Interviewer: What surface of the target does the binder cover?

Designer: The target is a bacterial ArsR family transcriptional regulator. The binder, a nanobody, covers a largely hydrophobic helix face, the loop and strand that follow it, and the end of another helix. Structures and verdicts on binding are all computed, not measured.

Interviewer: Here are the sequences, each numbered sequentially rather than by an antibody scheme.

Target: MSVRRLHIGIRNAAERSTALREAMRRVASGDRPAEKAGLYFENIEELRRILTEKRLELLFAISRHRPESVHQLAGLVERDYKNVNTDITLLHGLGLVTLETKAGKGRAQVPKVPYDEIQVTIDLRNQRPAHAA

Starting binder: QVQLQESGGGLVQPGGSLRLSCAASGRTYSFDWYSWFRQAPGKEREFVAVALGPGDDTFYADSVQGRFTVSRDDAKNTVYLQMNSLKPEDTAVYYCAIIQFDPDEGWLVYWGQGTQVTVSS

Structure prediction before any mutation:
């Protein structure tokens, strides 16, 4: 069984624009983007703001316990349902969590994490972020 | 496993507006990039616009910046391209594409069949 891996990278705005232009040029010509598929943040501060300790705890809980609803997940992590649902909605919008509607009582939404590992790459060889022109 | 159908193309005068739609069916993910490309006669296909995820995360080719707006309706699995201030050089077949991250296969690209936009007097 292969490890299903989500890649997370850091790219400043100038690097992001350059990477997107190249990716779209390749797609326009019938190729795939060359860079590793994944989620890219502008900087480490943005990454930390999105992937907080409490949100990472949700990902661990979903992966380990496979709860059958967001309500059950909230119970497992001992948090208020409204706050957990807000976090799940954000994670779902970013594509870090999928939601499936389960048949049966209450038609609960089942949160899923469709990967085994999150790999964050921080390139220490890079100089400080690109300066304003 | 993703099928795309564009609509909304047609003939319009310079300075006019047109709205393209692209309905997606099949398995899509929140990380999918919903994008528009175009190909004019005798030219290579070129990027137009992309919605990179939920919300307002968008990116445009320089030639359409400020005139075109891409948006998506995730409940309907549909991406839109609002084209304003159209010019004769915008004449092309417009293609919808979904660029999908797959944990096992990496990037996957799905294409629509295209819709003709003609900007002429």
């Amino acid at each position: 069984m292969s490890v299903r891996r989500l890649h997370i990278g850091i790219r400043n705005a100038a690097e992001r624009s350059t990477a997107l232009r190249e990716a779209m040029r390749r797609v326009a010509s019938g190729d795939r983007p060359a860079e590793k598929a994944g989620l890219y943040f502008e900087n480490i501060e943005e990454l930390r703001r999105i992937l907080t300790e409490k949100r990472l705890e949700l990902l661990f809980a979903i992966s380990r316990h496979r709860p059958e609803s967001v309500h059950q997940l909230a119970g497992l992590v001992e948090r208020d349902y409204k706050n957990v649902n807000t976090d799940i909605t954000l994670l779902h919008g970013l594509g870090l969590v999928t939601l499936e509607t389960k048949a049966g009582k209450g038609r609960a939404q089942v949160p899923k994490v469709p990967y085994d590992e999150i790999q964050v790459t921080i390139d220490l060889r890079n100089q400080r972020p690109a300066h304003a022109a | 496993q993703v099928q795309l159908q564009e609509s909304g193309g047609g003939l319009v005068q310079p300075g006019g507006s047109l709205r393209l739609s692209c309905a997606a069916s099949g398995r899509t993910y929140s990380f999918d990039w919903y994008s528009w490309f175009r190909q004019a006669p005798g030219k290579e296909r070129e990027f137009v616009a992309v919605a990179l995820g939920p919300g307002d995360d968008t990116f445009y080719a320089d030639s359409v910046q400020g005139r075109f707006t891409v948006s998506r309706d995730d409940a309907k699995n549909t991406v839109y391209l609002q084209m304003n201030s159209l010019k004769p050089e915008d004449t092309a077949v417009y293609y919808c594409a979904i660029i999908q991250f797959d944990p096992d296969e990496g990037w996957l690209v799905y294409w629509g069949q295209g819709t003709q936009v003609t900007v002429s007097s």

How would P54S/D104R change engagement?

Designer: Predicted engagement is about unchanged. In CDR2, serine gives up proline's contact with the target's Gly93. In CDR3, arginine puts a positive charge near the target's Arg4, with no evident net cost.

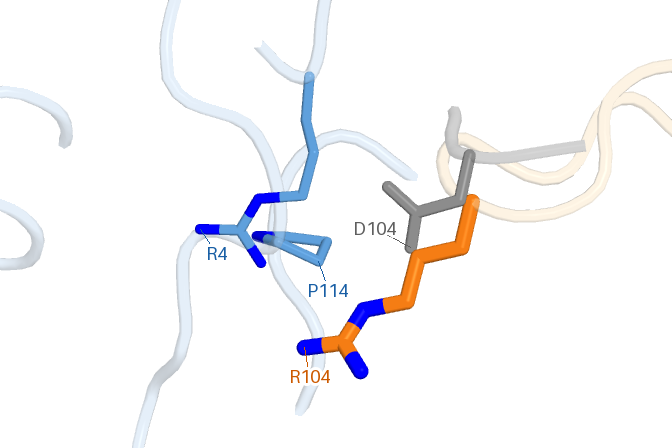
D104R beside the target's Arg4 and Pro114, with old side chains gray, new ones orange and target residues blue. These views use one predicted model apiece and draw its polar contacts as dashes; a bond that most other predictions lack is treated as absent in the text.

Interviewer: True or false: G55L would outperform the working design.

Designer: False, they are predicted to tie. Neither glycine nor leucine at this CDR2 position holds a lasting contact with the target.

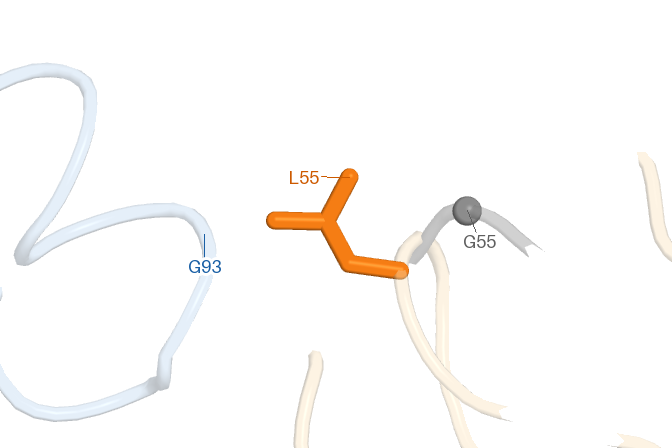
G55L with the target's Gly93.

Interviewer: Say we make D104T/G106Y. Gain, loss or no real change?

Designer: No real change is predicted. In CDR3, threonine rests against the target's Arg4, which aspartate only grazed, but tyrosine merely brushes its Arg32 and Ala37. The binder's Trp107 stops leaning on Arg32.

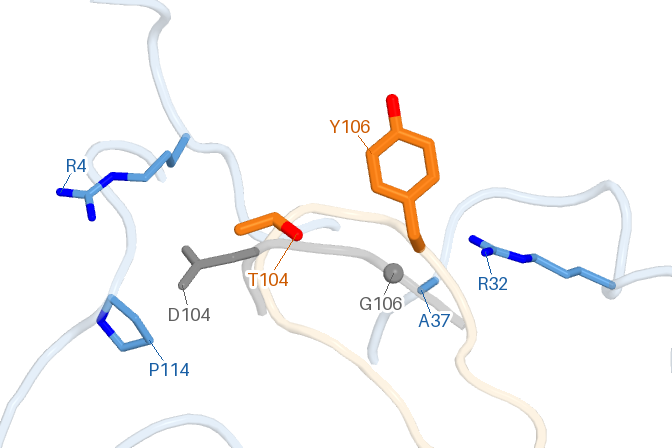
D104T/G106Y with the target's Arg4, Arg32, Ala37 and Pro114.

Interviewer: What does F31N/G55L/F101L do to engagement?

Designer: It strengthens predicted engagement and becomes the working design. In CDR1, phenylalanine lay against the target's Leu94, Gly95 and Leu96; Asn31 hydrogen-bonds to the backbone of Gly93 and Leu94, plausibly suiting a helix end with exposed backbone groups. In CDR3, Leu101 trades the target's Leu6 for Gly38 and Leu39, keeping Ala37. Leu55 only skims the target's Glu46. No single change can claim the credit.

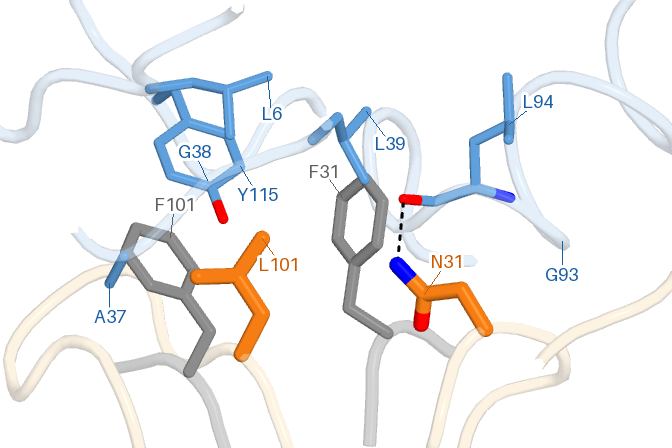
F31N/F101L with the target's Leu6, Ala37, Gly38, Leu39, Gly93 and Leu94.

Interviewer: Would D102Y/P103L/D104Y beat that design?

Designer: No, it is predicted to fall far behind. In CDR3, Tyr104 takes over Pro103's place against the target's Pro114 and Tyr115, Leu103 moves to its Leu6, Gly38 and Gly95, and Tyr102 hardly engages. The pose shifts and the binder's Asn31 loses its backbone bond to the target's Gly93, so the disruption seems to spread.

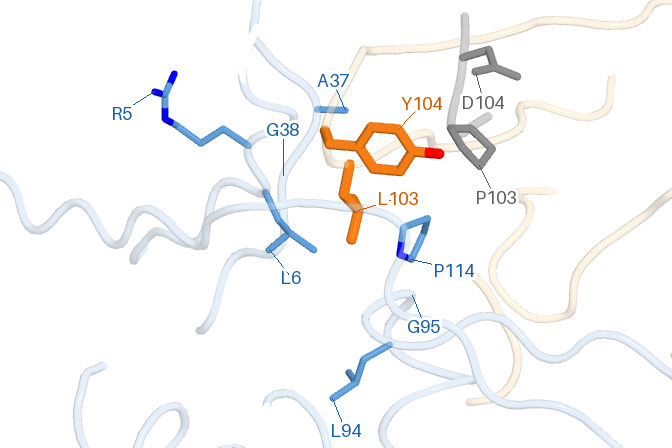
P103L/D104Y with the target's Leu6, Gly38, Gly95 and Pro114.

Interviewer: Gain or loss with D56G/W107Y?

Designer: A predicted gain, and both are carried forward. CDR2 position 56 has no stable contact before or after. In CDR3, tyrosine keeps tryptophan's contacts with the target's Pro33 and Ala37 and hydrogen-bonds to Glu35 itself, where tryptophan bonded to its backbone. The binder's Glu105 gains a salt bridge to the target's Arg32. Either change could be responsible.

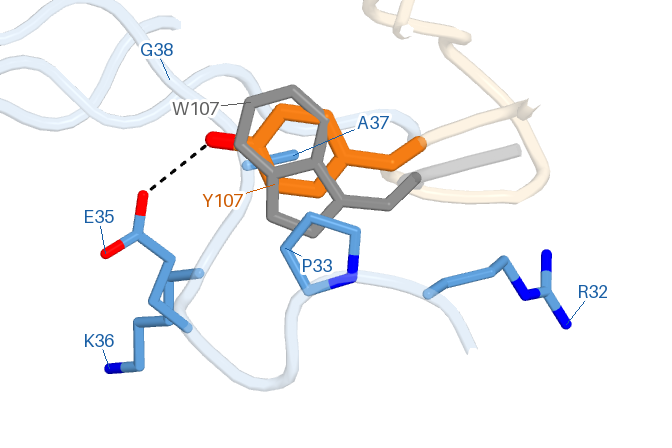
W107Y with the target's Arg32, Pro33, Glu35 and Ala37.

Interviewer: How does P103Q affect engagement?

Designer: It greatly weakens modelled engagement. The binder's proline nestles against the target's Arg4, Pro114 and Tyr115, while glutamine keeps only Tyr115. The rigid ring probably both fits this spot and shapes CDR3.

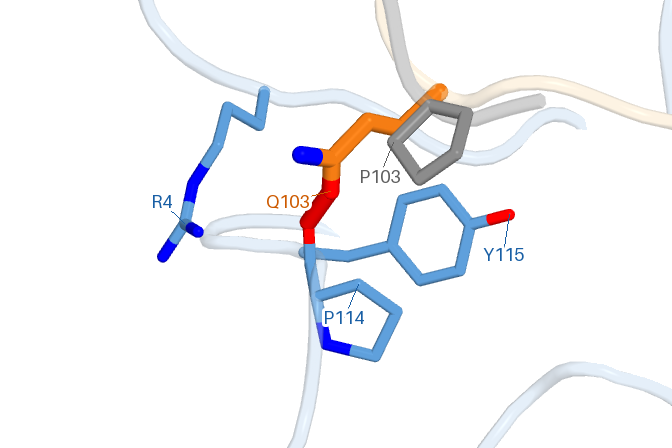
P103Q with the target's Arg4, Pro114 and Tyr115.

Interviewer: True or false: I99F/E105W/V109F would come out ahead.

Designer: False, it is predicted to do far worse. In CDR3, Ile99 and Val109 sat against the target's Val27, and Glu105 paired with its Arg32. The variant has no reliable pose, so crowding and the lost charge are only suspects.

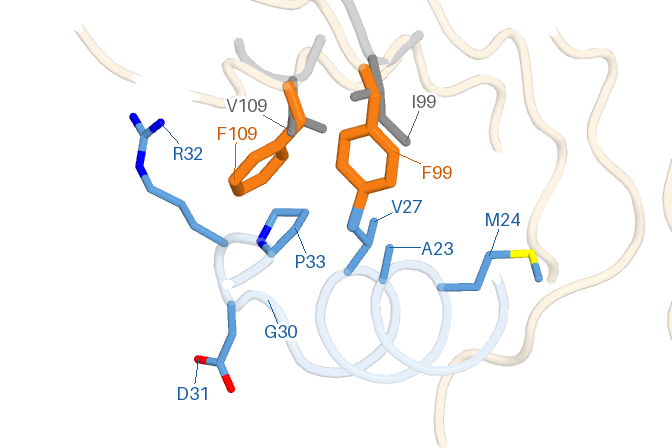
I99F/V109F with the target's Met24, Val27, Arg32 and Pro33.

Interviewer: Suppose we make T28K/Y29Q/F59Y. Gain or loss?

Designer: A large predicted loss. In CDR1, Tyr29 lay against the target's His92 and Gly95; neither Gln29 nor Lys28 holds on, and Asn31's backbone bond to the target goes. In CDR2, Tyr59 keeps phenylalanine's contact with the target's Leu20 but loses Arg21. The blame can't be divided.

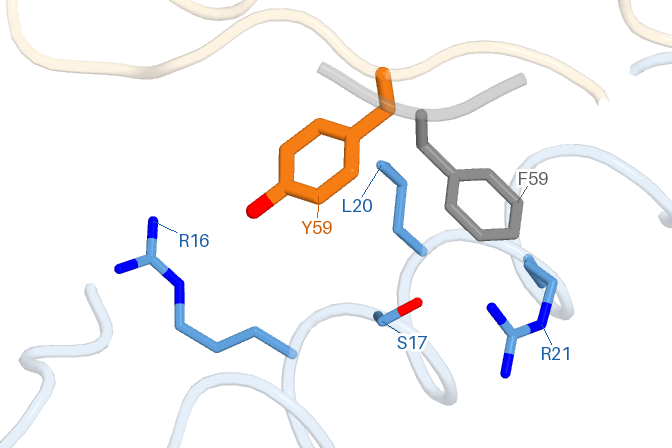
F59Y with the target's Arg16, Ser17, Leu20 and Arg21.

Interviewer: How would Y29N/V50I alter engagement?

Designer: It sharply weakens predicted engagement. Asn29 just grazes the target's His92 and Thr98, and the binder's backbone bond to Gly93 disappears again. In CDR2, Ile50 meets the target's Met24 where valine met Leu20. Tyrosine's ring may help seat CDR1, though that isn't isolated.

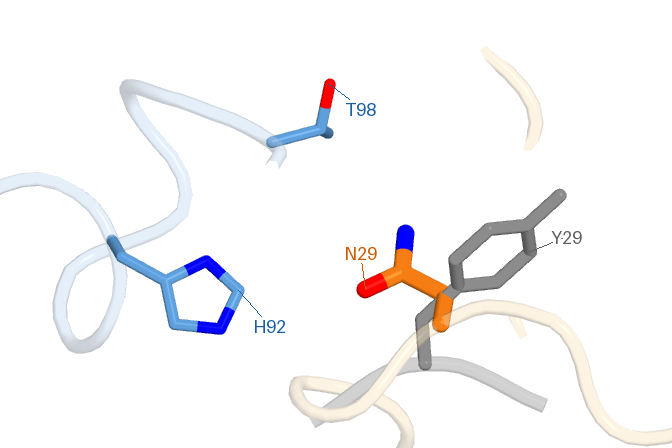
Y29N with the target's His92 and Thr98.

Interviewer: Would P54L outperform the working design?

Designer: Yes, it is predicted to, and it replaces that design. Proline had no persistent contact here, whereas leucine lies against the target's Gly93 and Leu94. The binder's Leu55 now reaches the target's Leu39, Phe41 and Leu94. The change seems to let both leucines settle onto a hydrophobic patch.

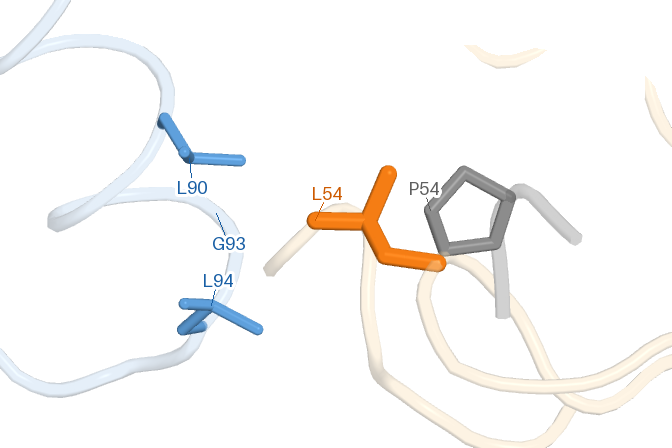
P54L with the target's Leu90, Gly93 and Leu94.

Interviewer: And L54I: gain, loss or neither?

Designer: Neither, by prediction, so leucine stays. Isoleucine keeps the target's Gly93 and Leu94 and adds Leu90. Either aliphatic shape appears to suit the patch.

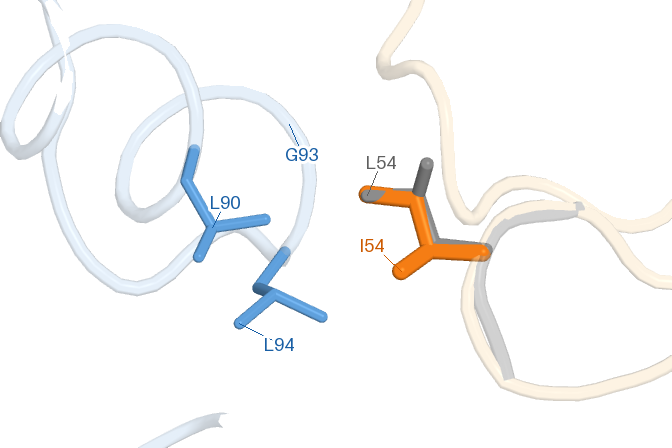
L54I with the target's Leu90, Gly93 and Leu94.

Interviewer: What happens to engagement with Y29K/L52I/Y107H?

Designer: Predicted engagement drops steeply. Lys29 lets go of the target's His92, and His107 loses its Ala37. In CDR2, Ile52 meets the target's Leu20 as leucine did, but Leu55 leaves the target's Leu39 and Phe41. Any of these could contribute.

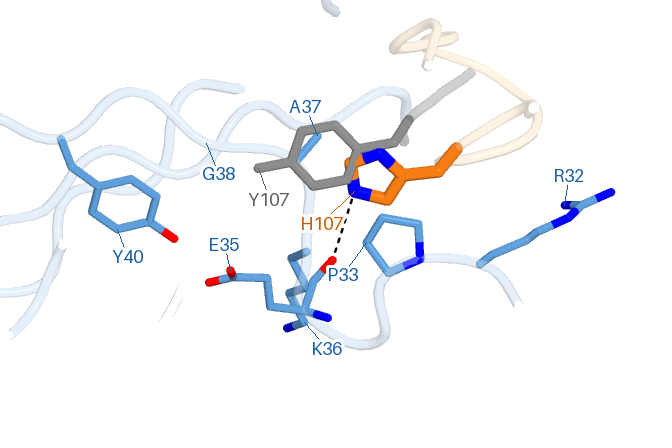
Y107H with the target's Arg32, Pro33, Glu35 and Ala37.

Interviewer: True or false: R27V/P103F would do better.

Designer: False, it is predicted to do much worse. In CDR1, valine loses arginine's faint contact with the target's Thr98 and Glu100. Phe103 keeps the target's Pro114 and Tyr115 and swaps Arg4 for Leu6. These contacts hardly explain so large a fall; losing proline's rigidity might.

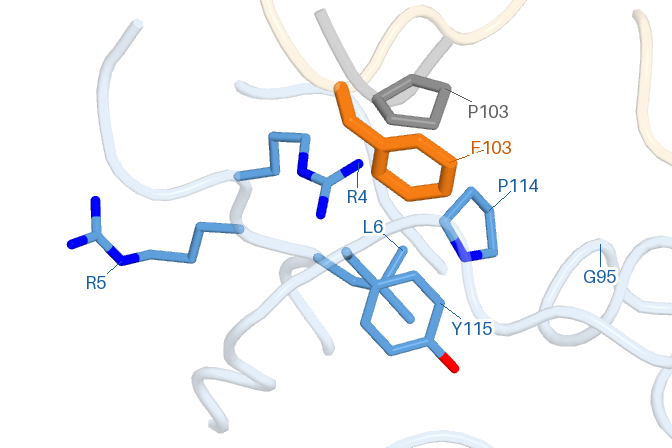
P103F with the target's Arg4, Leu6, Pro114 and Tyr115.

Interviewer: Say we introduce Y29F/Y107W. Gain or loss?

Designer: No real change is predicted, so the tyrosines stay. Phe29 keeps the target's His92 and adds Gly95, suggesting the ring matters more than the hydroxyl. Trp107 covers the target's Pro33 and Ala37 much as tyrosine does.

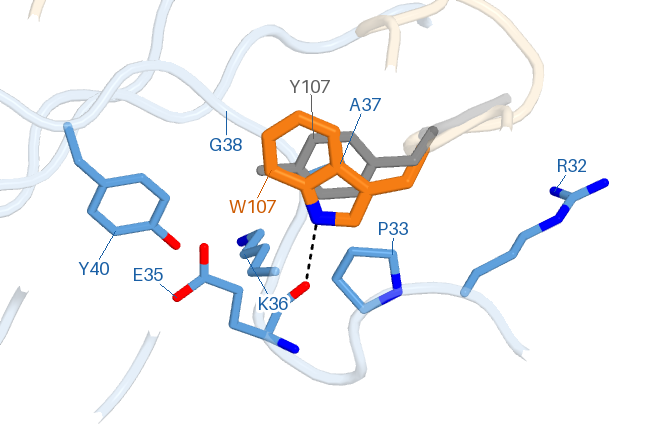
Y107W with the target's Arg32, Pro33, Glu35 and Ala37.

Interviewer: How would P103I change engagement?

Designer: It weakens predicted engagement. Isoleucine retains the target's Pro114 and Tyr115 and trades Arg4 for Leu6, while the binder's Ile99 slips off the target's Pro33. Hydrophobicity alone apparently can't replace proline.

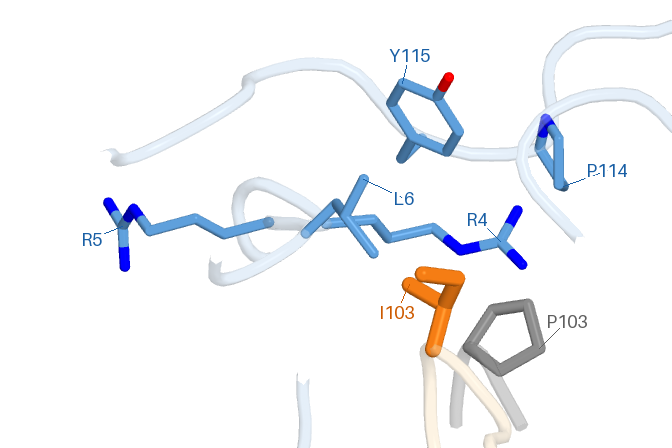
P103I with the target's Arg4, Leu6, Pro114 and Tyr115.

Interviewer: Would G56N/I99P outperform the working design?

Designer: No, it is predicted to trail badly. Pro99 keeps the target's Pro33 but loses isoleucine's hold on Met24 and Val27. Asn56 makes no lasting contact, and Leu55 comes off the target's Leu39 and Phe41. Both hydrophobic patches suffer, though neither change is isolated.

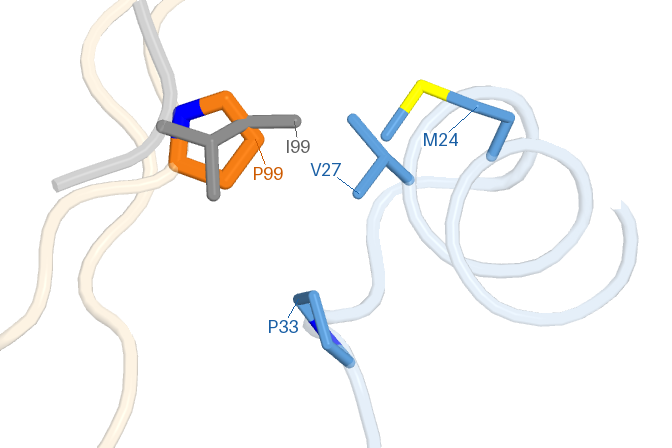
I99P with the target's Met24, Val27 and Pro33.

Interviewer: Which design is best overall?

Designer: The one from the P54L round, carrying F31N/P54L/G55L/D56G/F101L/W107Y. Its predicted binding is far better than the start's, with a confidently modelled interface.

Final binder: QVQLQESGGGLVQPGGSLRLSCAASGRTYSNDWYSWFRQAPGKEREFVAVALGLLGDTFYADSVQGRFTVSRDDAKNTVYLQMNSLKPEDTAVYYCAIIQLDPDEGYLVYWGQGTQVTVSS

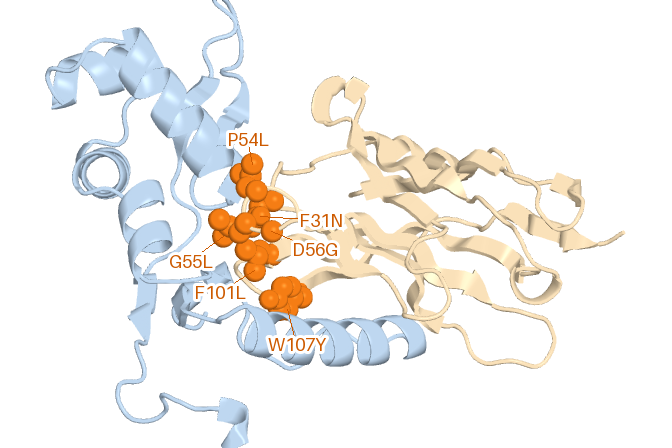
The final complex, with the target pale blue, the binder pale orange and changed side chains as orange spheres.

Interviewer: What does this target want from a binder?

Designer: The predictions favor hydrophobic cover for the target's Leu20, Met24 and Val27, supplied by the binder's Trp33, Phe37, Phe47, Val50, Leu52, Phe59, Ile99, Val109 and Trp111. Around the target's His92 to Leu94, they favor an aromatic ring at binder position 29, backbone hydrogen bonds from Ser30 and Asn31, and leucine or isoleucine at 54, with Leu55 reaching the target's Leu39 and Phe41.

In CDR3, they favor Leu101 against the target's Ala37 and Gly38, proline at 103, Glu105 facing the target's Arg32, and tyrosine or tryptophan at 107. Position 104 looks more tolerant. The clearest thing to avoid is replacing Pro103. Variants with a non-aromatic polar residue at 29, or phenylalanine or proline at 99, also fare badly in the predictions, though always alongside other changes.